Designing a minibinder against a BolA-like protein from Coemansia

The target is a BolA-like protein from Coemansia, and the sequence used here may be just one domain of it.

Target sequence: MAIRRVSDAPRSATDGERHIYNKLLQGLSPTKLAVTDSSGGCGSMYVVEVEAECFRNISRVKQTMMVNRLLKDELKEMHGMRVLCSVPPATKP

Starting design, a 92-residue minibinder: SKEEKKIFAEILIPILEKKIEELAEKEGKEAIQELKDEILEIVEDYFEEYADEEAENLLENLMGMGPNLAEYKKKVIEQIKKIIEYLKKIVQ

A model of the two together, with the target as the first chain:
Amino acid sequence: MAIRRVSDAPRSATDGERHIYNKLLQGLSPTKLAVTDSSGGCGSMYVVEVEAECFRNISRVKQTMMVNRLLKDELKEMHGMRVLCSVPPATKP
Amino acid sequence: SKEEKKIFAEILIPILEKKIEELAEKEGKEAIQELKDEILEIVEDYFEEYADEEAENLLENLMGMGPNLAEYKKKVIEQIKKIIEYLKKIVQ
């Protein structure tokens, strides 16, 4: 049994949500991550919310592109995906 | 600069118009997705450097379209046309 705040997918996650979650966790090392199937469990539409240090000092367009590139194969099976990227608060000056 | 922004927009517009012609002749959702990804790579540096909120929303809408979207080819082409119209406003 894993007790992880950000590193583990929610136990209620669908198989699709869990797959995408784990892939983003490995690829971006996020400090906050949420993956929601917005198609009622059909796996055709997702909302991805991701906060990661690797997004610091790059444009919103590039942040979103990084997520899309990591999920290129998964997107092939979707109607669409909405990506919401953020940068963690500075932890020290 | 504003002059560099206009020059790059002037260069991009005919490139994107040609890509729309290529899209219109493509068949199959996978081929459309590959050309869409190519288009995104072509415009990425311009929008990173020069985009305002409108441009970012237009590009993010294109990025978020998956190939199983109803009328995928038509919607991709329509979105790229919106990007071209944005660029034309920059050029005036």
């Amino acid at each position: 049994m894993a007790i992880r705040r950000v590193s583990d997918a929610p136990r209620s996650a669908t198989d699709g949500e869990r797959h995408i979650y784990n892939k983003l966790l490995q690829g971006l090392s996020p400090t906050k991550l949420a993956v929601t199937d917005s198609s009622g469990g059909c796996g055709s539409m997702y909302v991805v919310e991701v906060e990661a240090e690797c997004f610091r000092n790059i444009s919103r367009v590039k942040q979103t592109m990084m997520v899309n590139r990591l999920l290129k194969d998964e997107l092939k099976e979707m109607h669409g995906m909405r990506v919401l990227c953020s940068v963690p608060p500075a932890t020290k000056p | 600069s504003k002059e560099e922004k206009k020059i790059f927009a002037e260069i991009l517009i005919p490139i994107l118009e040609k890509k729309i012609e290529e899209l219109a002749e493509k068949e199959g959702k996978e081929a459309i997705q590959e050309l869409k990804d190519e288009i995104l790579e072509i415009v990425e540096d311009y929008f990173e450097e020069y985009a305002d909120e409108e441009a970012e929303n237009l590009l993010e809408n294109l990025m978020g379209m998956g190939p199983n979207l109803a009328e995928y080819k038509k919607k991709v082409i329509e979105q790229i046309k919106k990007i071209i119209e944005y660029l034309k406003k920059i050029v005036q």

The site on the target is a largely helical stretch from Ser59 to Glu77, followed by a loop (Met78, His79) and a strand (Gly80, Met81). It mixes positive side chains, such as Arg60, Lys62 and Arg69, with nonpolar ones, such as Val61 and Met65.

All structures and binding outcomes here come from computation, not measurement. Each mutant makes one edit to the current lead, the best binder design so far, and is compared with it.

1. Is L69K, in the loop after the binder's helix 3, predicted to bind more strongly or more weakly than the starting design? Result: Neither, it is about on par. Lysine rests against target His79 as leucine does, probably through the nonpolar stem of its side chain. Binder Met63 loses touch with target Val61 at no evident cost. The starting design remains the current lead.

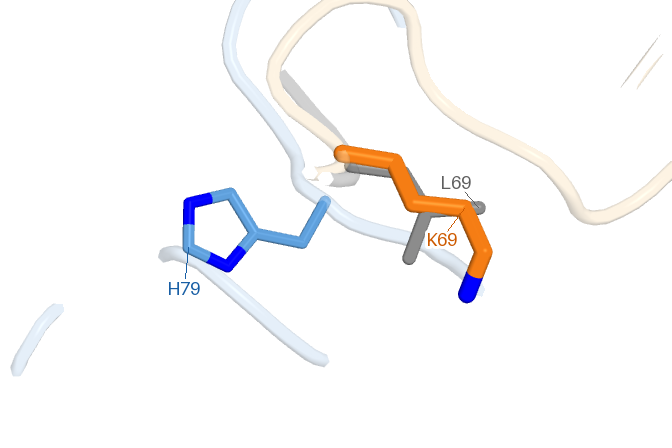
L69K beside target His79, with the old side chain in gray, the new one in orange and the target in blue. Throughout, dashed lines are the polar contacts of just the one model drawn; the discussion ignores those that don't recur across predictions.

2. What does M63Q, in helix 3, do to the predicted strength of the complex? Result: It weakens it greatly. Met63 lies against target Val61, Thr64 and Met65, whereas the glutamine mutant cannot be placed reliably on the target. A polar amide is probably a poor substitute for methionine on this largely nonpolar patch. The edit is dropped.

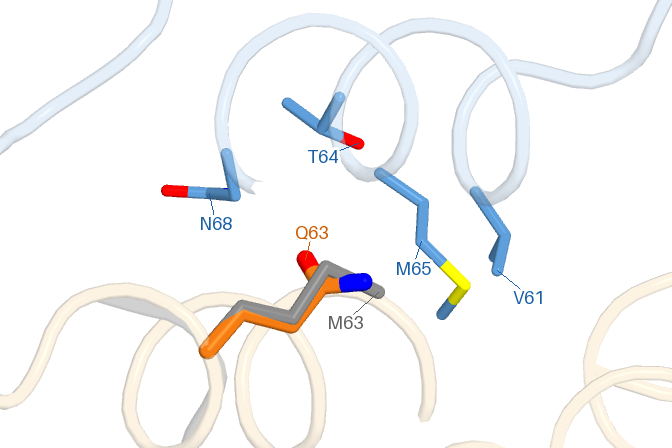
M63Q with target Val61, Thr64, Met65 and Asn68.

3. Would E48D, in helix 2, be a predicted gain or loss for binding? Result: A gain. Glu48 forms a salt bridge with target Lys62, while the shorter aspartate leans on Lys62 and hydrogen-bonds to target Ser59. Binder Glu60 also gains a hydrogen bond to target Thr64, although binder Glu56 and Met63 lose contact with target Val61. The shorter reach may suit the polar spot beside Ser59. This mutant becomes the current lead.

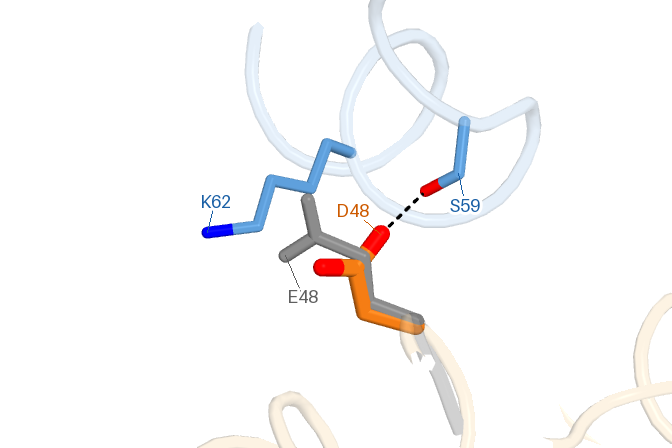
E48D with target Ser59 and Lys62.

4. With Asp48 now in place, is M63Q expected to hurt the binder's grip? Result: Yes, predicted binding weakens. In the current lead, Met63 nestles against target Thr64 and Met65, and its backbone hydrogen-bonds to target Asn68. Glutamine trades these for a hydrogen bond to Thr64, while binder Glu60 loses its own bond to that residue. The new polar contact apparently cannot replace the nonpolar fit, and Met63 stays.

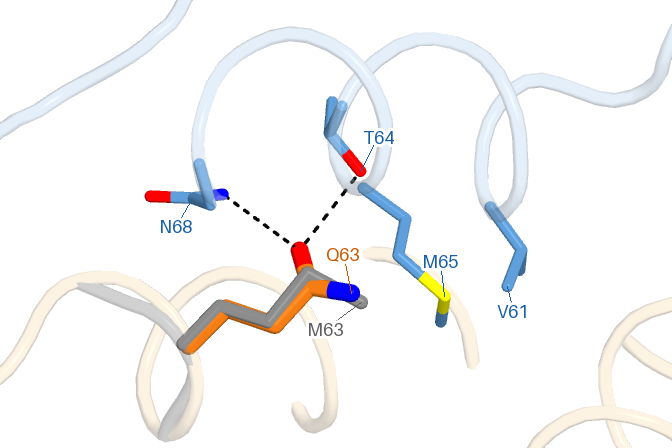
M63Q in the Asp48 design, with target Val61, Thr64, Met65 and Asn68.

5. What is the expected affinity change for E60H, in helix 3? Result: A decrease. Glu60 lies against target Arg60 and Thr64, forming a salt bridge with the arginine and a hydrogen bond with the threonine. Histidine only grazes Thr64, and binder Asn57 loses its hydrogen bond to Arg60. Removing the negative charge probably undoes this polar cluster, so the edit is set aside.

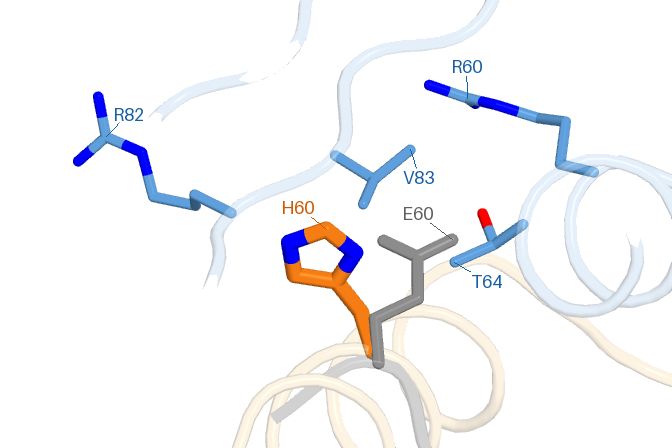
E60H with target Arg60, Thr64, Arg82 and Val83.

6. Does E60R bring about stronger predicted binding than that of the current lead? Result: No, binding weakens. In place of glutamate's salt bridge, the new arginine puts a positive charge close to target Arg60, and binder Asn57 again loses its hydrogen bond. Repulsion may contribute, but the loss common to histidine and arginine is the acidic group. Glu60 is kept.

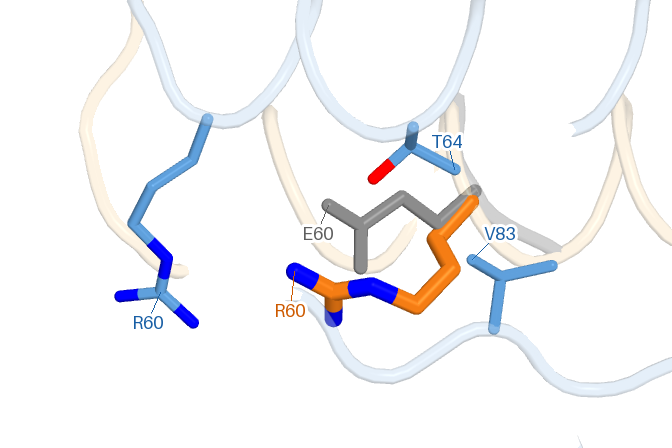
E60R with target Arg60, Thr64 and Val83.

7. Is G66N, in the loop after helix 3, predicted to be a stronger or weaker binder than the current lead? Result: Much weaker. Gly66 makes a backbone-to-backbone hydrogen bond with target His79, and with asparagine no dependable binding arrangement emerges. Glycine has no side chain and can adopt backbone angles that strain other residues, either of which may matter here. Gly66 stays.

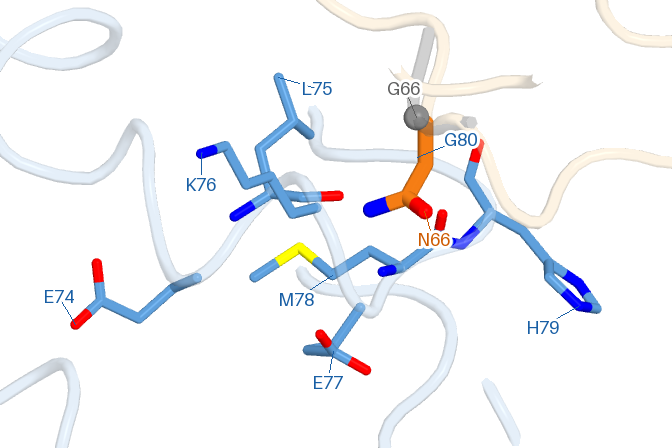
G66N laid onto the earlier design's pose, with target residues Glu74 through Gly80.

8. What does K36N, in helix 2, do to the modelled strength of the complex? Result: It weakens it. Neither lysine nor asparagine keeps a steady contact with the target. Elsewhere, binder Glu44 leaves target Met65 and binder Glu60 leaves target Thr64, while binder Asp48 gains a salt bridge with target Lys62. The effect seems indirect, and the contacts do not reveal its cause. The edit is dropped.

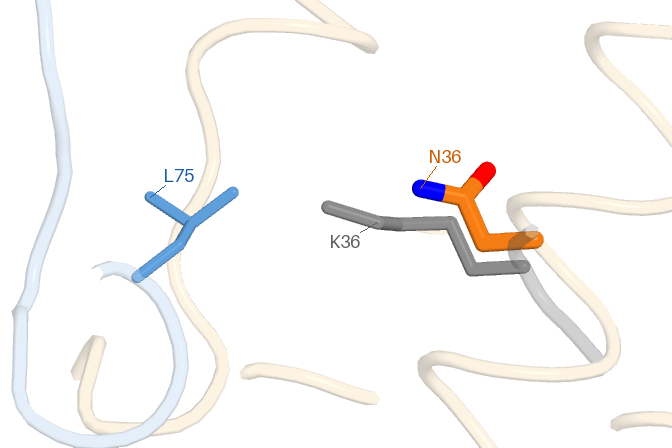
K36N with target Leu75.

9. Would L59Y, in helix 3, be a computed gain or loss for binding? Result: A loss. Tyrosine sits against target Val61 as leucine does, but binder Glu44 loses its salt bridge with target Arg69, and binder Met63 trades its backbone hydrogen bond to target Asn68 for simple contact. The larger ring may nudge the helices out of position, and a new salt bridge from binder Asp48 to target Lys62 does not compensate. Leu59 is retained.

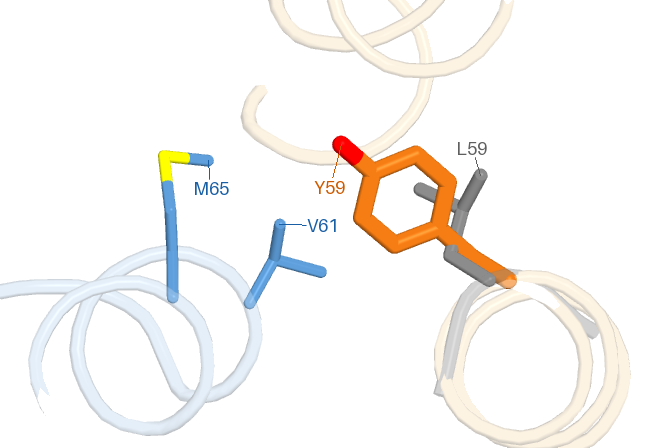
L59Y with target Val61 and Met65.

10. Is the loop edit L69I expected to hurt the binder's grip? Result: Yes, it is predicted to weaken binding. Isoleucine touches target His79 as leucine does, but neighbouring binder Asn68 no longer rests on that histidine. Since lysine is tolerated here, the trouble may be that isoleucine branches right next to the backbone, restricting the loop. The current lead is unchanged.

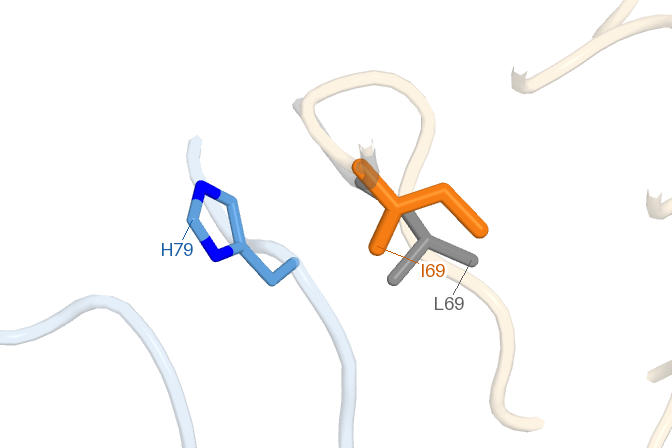
L69I with target His79.

11. What is the expected affinity change for G66K? Result: A large decrease. As with asparagine, the mutant has no trustworthy placement on the target, whereas glycine pairs with the backbone of target His79. That such different side chains both fare badly suggests a need for glycine's small size or flexibility. Gly66 is kept again.

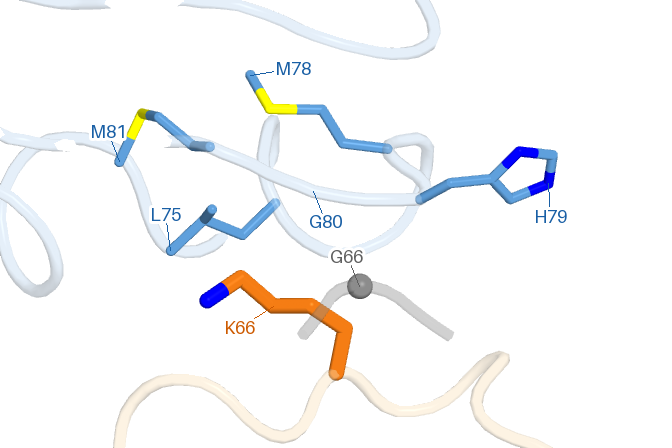
G66K with target Leu75, Met78, His79, Gly80 and Met81.

12. Does P67G, in the same loop, bring about stronger predicted binding than that of the current lead? Result: Yes, much stronger. Pro67 simply rests on target Lys76, while Gly67 forms backbone-to-backbone hydrogen bonds with target Leu75, Lys76 and Met78. Proline is rigid and has no backbone NH to donate, so glycine probably lets the loop settle against the target's main chain. In helix 2, binder Lys29 and Glu30 now reach target Lys76, and Lys29 forms a salt bridge with target Glu77, although binder Asn68 stops resting on target His79. This mutant, carrying E48D + P67G, becomes the current lead.

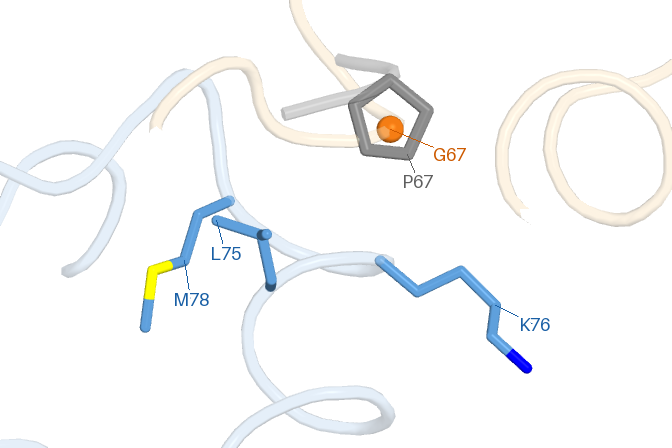
P67G with target Leu75, Lys76 and Met78.

13. Is I42A, in helix 2, predicted to bind more strongly or more weakly than the current lead? Result: Neither, the two are about level. Position 42 has no steady contact with the target as isoleucine or as alanine, which probably explains why trimming it matters so little. The edit is not carried forward.

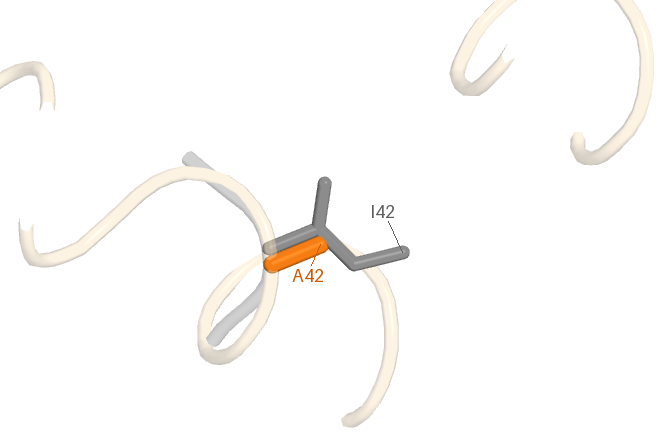
I42A, with no target residue close enough to be drawn.

14. What does L40W, in helix 2, do to the predicted strength of the complex? Result: It weakens it sharply. Both side chains lie against target Met65. Binder Gly67 loses its backbone bond to target Lys76, and binder Glu56 gains contact with target Val61. The bulky tryptophan may shift how the binder sits, though these modest changes hardly account for so large a drop. Leu40 stays.

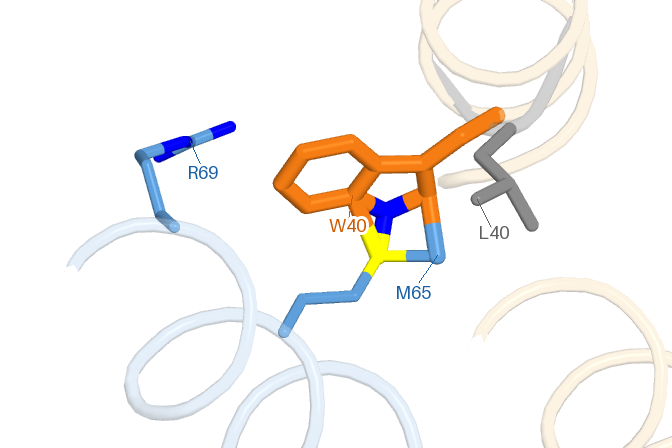
L40W with target Met65 and Arg69.

15. Would Q33F, in helix 2, be a predicted gain or loss for binding? Result: Neither one. Gln33 hydrogen-bonds to the backbone of target Lys72 and touches target Lys76. Phenylalanine instead spreads over target Lys72, Leu75 and Lys76, while binder Lys29 loses contact with Lys76. The added nonpolar contact seems to balance what is given up, and the current lead keeps Gln33.

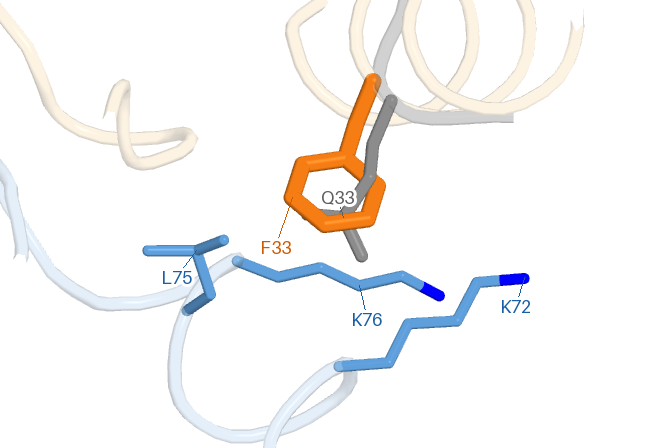
Q33F with target Lys72, Leu75 and Lys76.

16. Is K36L, in helix 2, expected to hurt the binder's grip? Result: Yes, predicted binding weakens severely. Lys36 only brushes target Leu75 in the current lead, yet the leucine mutant yields no credible bound structure. Both asparagine and leucine remove lysine's length and charge, so either could matter, but the contacts leave the reason open. Lys36 is retained.

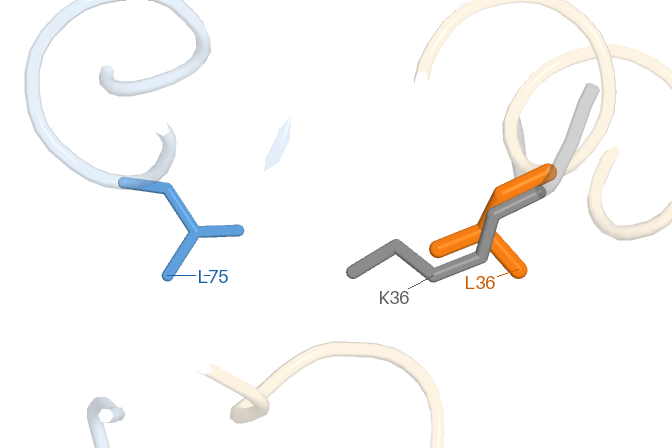
K36L laid onto the earlier design's pose, with target Leu75.

17. What is the expected affinity change for A70P, in the loop after helix 3? Result: None to speak of. Ala70 has no lasting contact with the target, while proline touches target His79. The loop seems to accommodate the rigid ring here, but the added contact brings no evident benefit. The edit is not adopted.

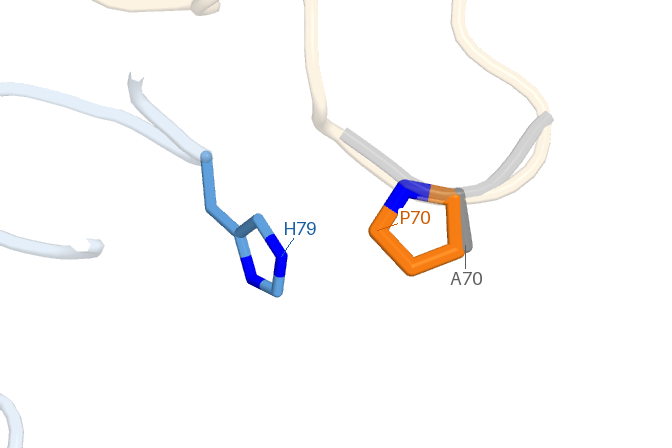
A70P with target His79.

18. Does M63K, in helix 3, bring about stronger predicted binding than that of the current lead? Result: No, binding weakens greatly. Like methionine, lysine touches target Met65 and bonds through its backbone to target Asn68, and it adds hydrogen bonds to target Thr64 and the backbone of Val61. However, binder Asn57 and Glu60 lose their polar links to target Arg60, and binder Lys29 slips off target Lys76. As with glutamine, a polar tip appears ill suited to this patch, even when it finds partners. Met63 stays.

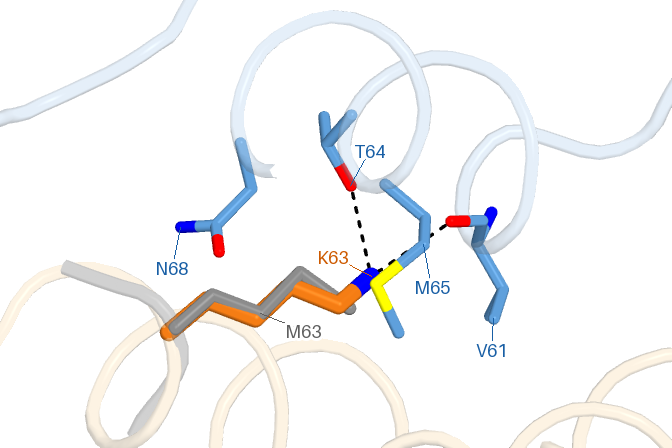
M63K with target Val61, Thr64, Met65 and Asn68.

19. Is the loop mutant L69A predicted to be a stronger or weaker binder than the current lead? Result: Neither, it is about on par. Alanine still touches target His79, so leucine's bulk seems unnecessary. Binder Lys29 and Gly67 lose their contacts with target Lys76 without a notable penalty. The edit is not carried forward.

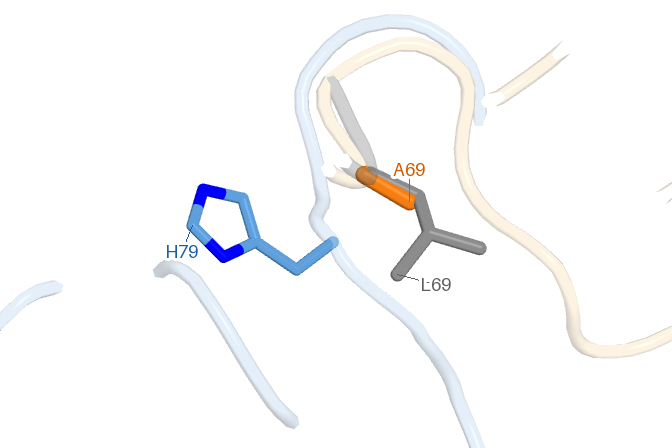
L69A with target His79.

The best design overall is E48D + P67G. It has a confidently modelled interface and is predicted to bind far better than the starting design.

Final sequence: SKEEKKIFAEILIPILEKKIEELAEKEGKEAIQELKDEILEIVEDYFDEYADEEAENLLENLMGMGGNLAEYKKKVIEQIKKIIEYLKKIVQ

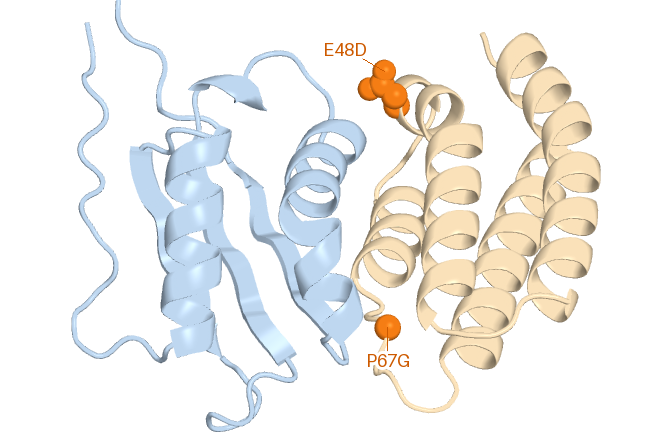
The whole final complex, with the target in pale blue, the binder in pale orange and the side chains that differ from the start as orange spheres.

Against this target, the predictions favor a binder that lays its backbone along target Leu75 to Met81. Binder Gly64, Gly66, Gly67 and Asn68 supply these hydrogen bonds, and glycine is the preferred residue among those tried at both 66 and 67. On the target's Val61, Thr64 and Met65, the predictions favor moderately sized nonpolar side chains, as in binder Leu40, Leu59 and Met63. The target's positive charges are met by acids: binder Glu56 and Glu60 at Arg60, Glu44 at Arg69, and the short Asp48 beside Lys62 and Ser59.

The predictions argue against a side chain at binder position 66, proline at 67, polar or charged residues at 63, large aromatic rings at 40 or 59, and loss of the acid at 60. They also favor keeping Lys36, though the reason is unclear. Positions 33, 42 and 70 tolerate the edits tried, and position 69 accepts leucine, lysine or alanine but fares worse with isoleucine.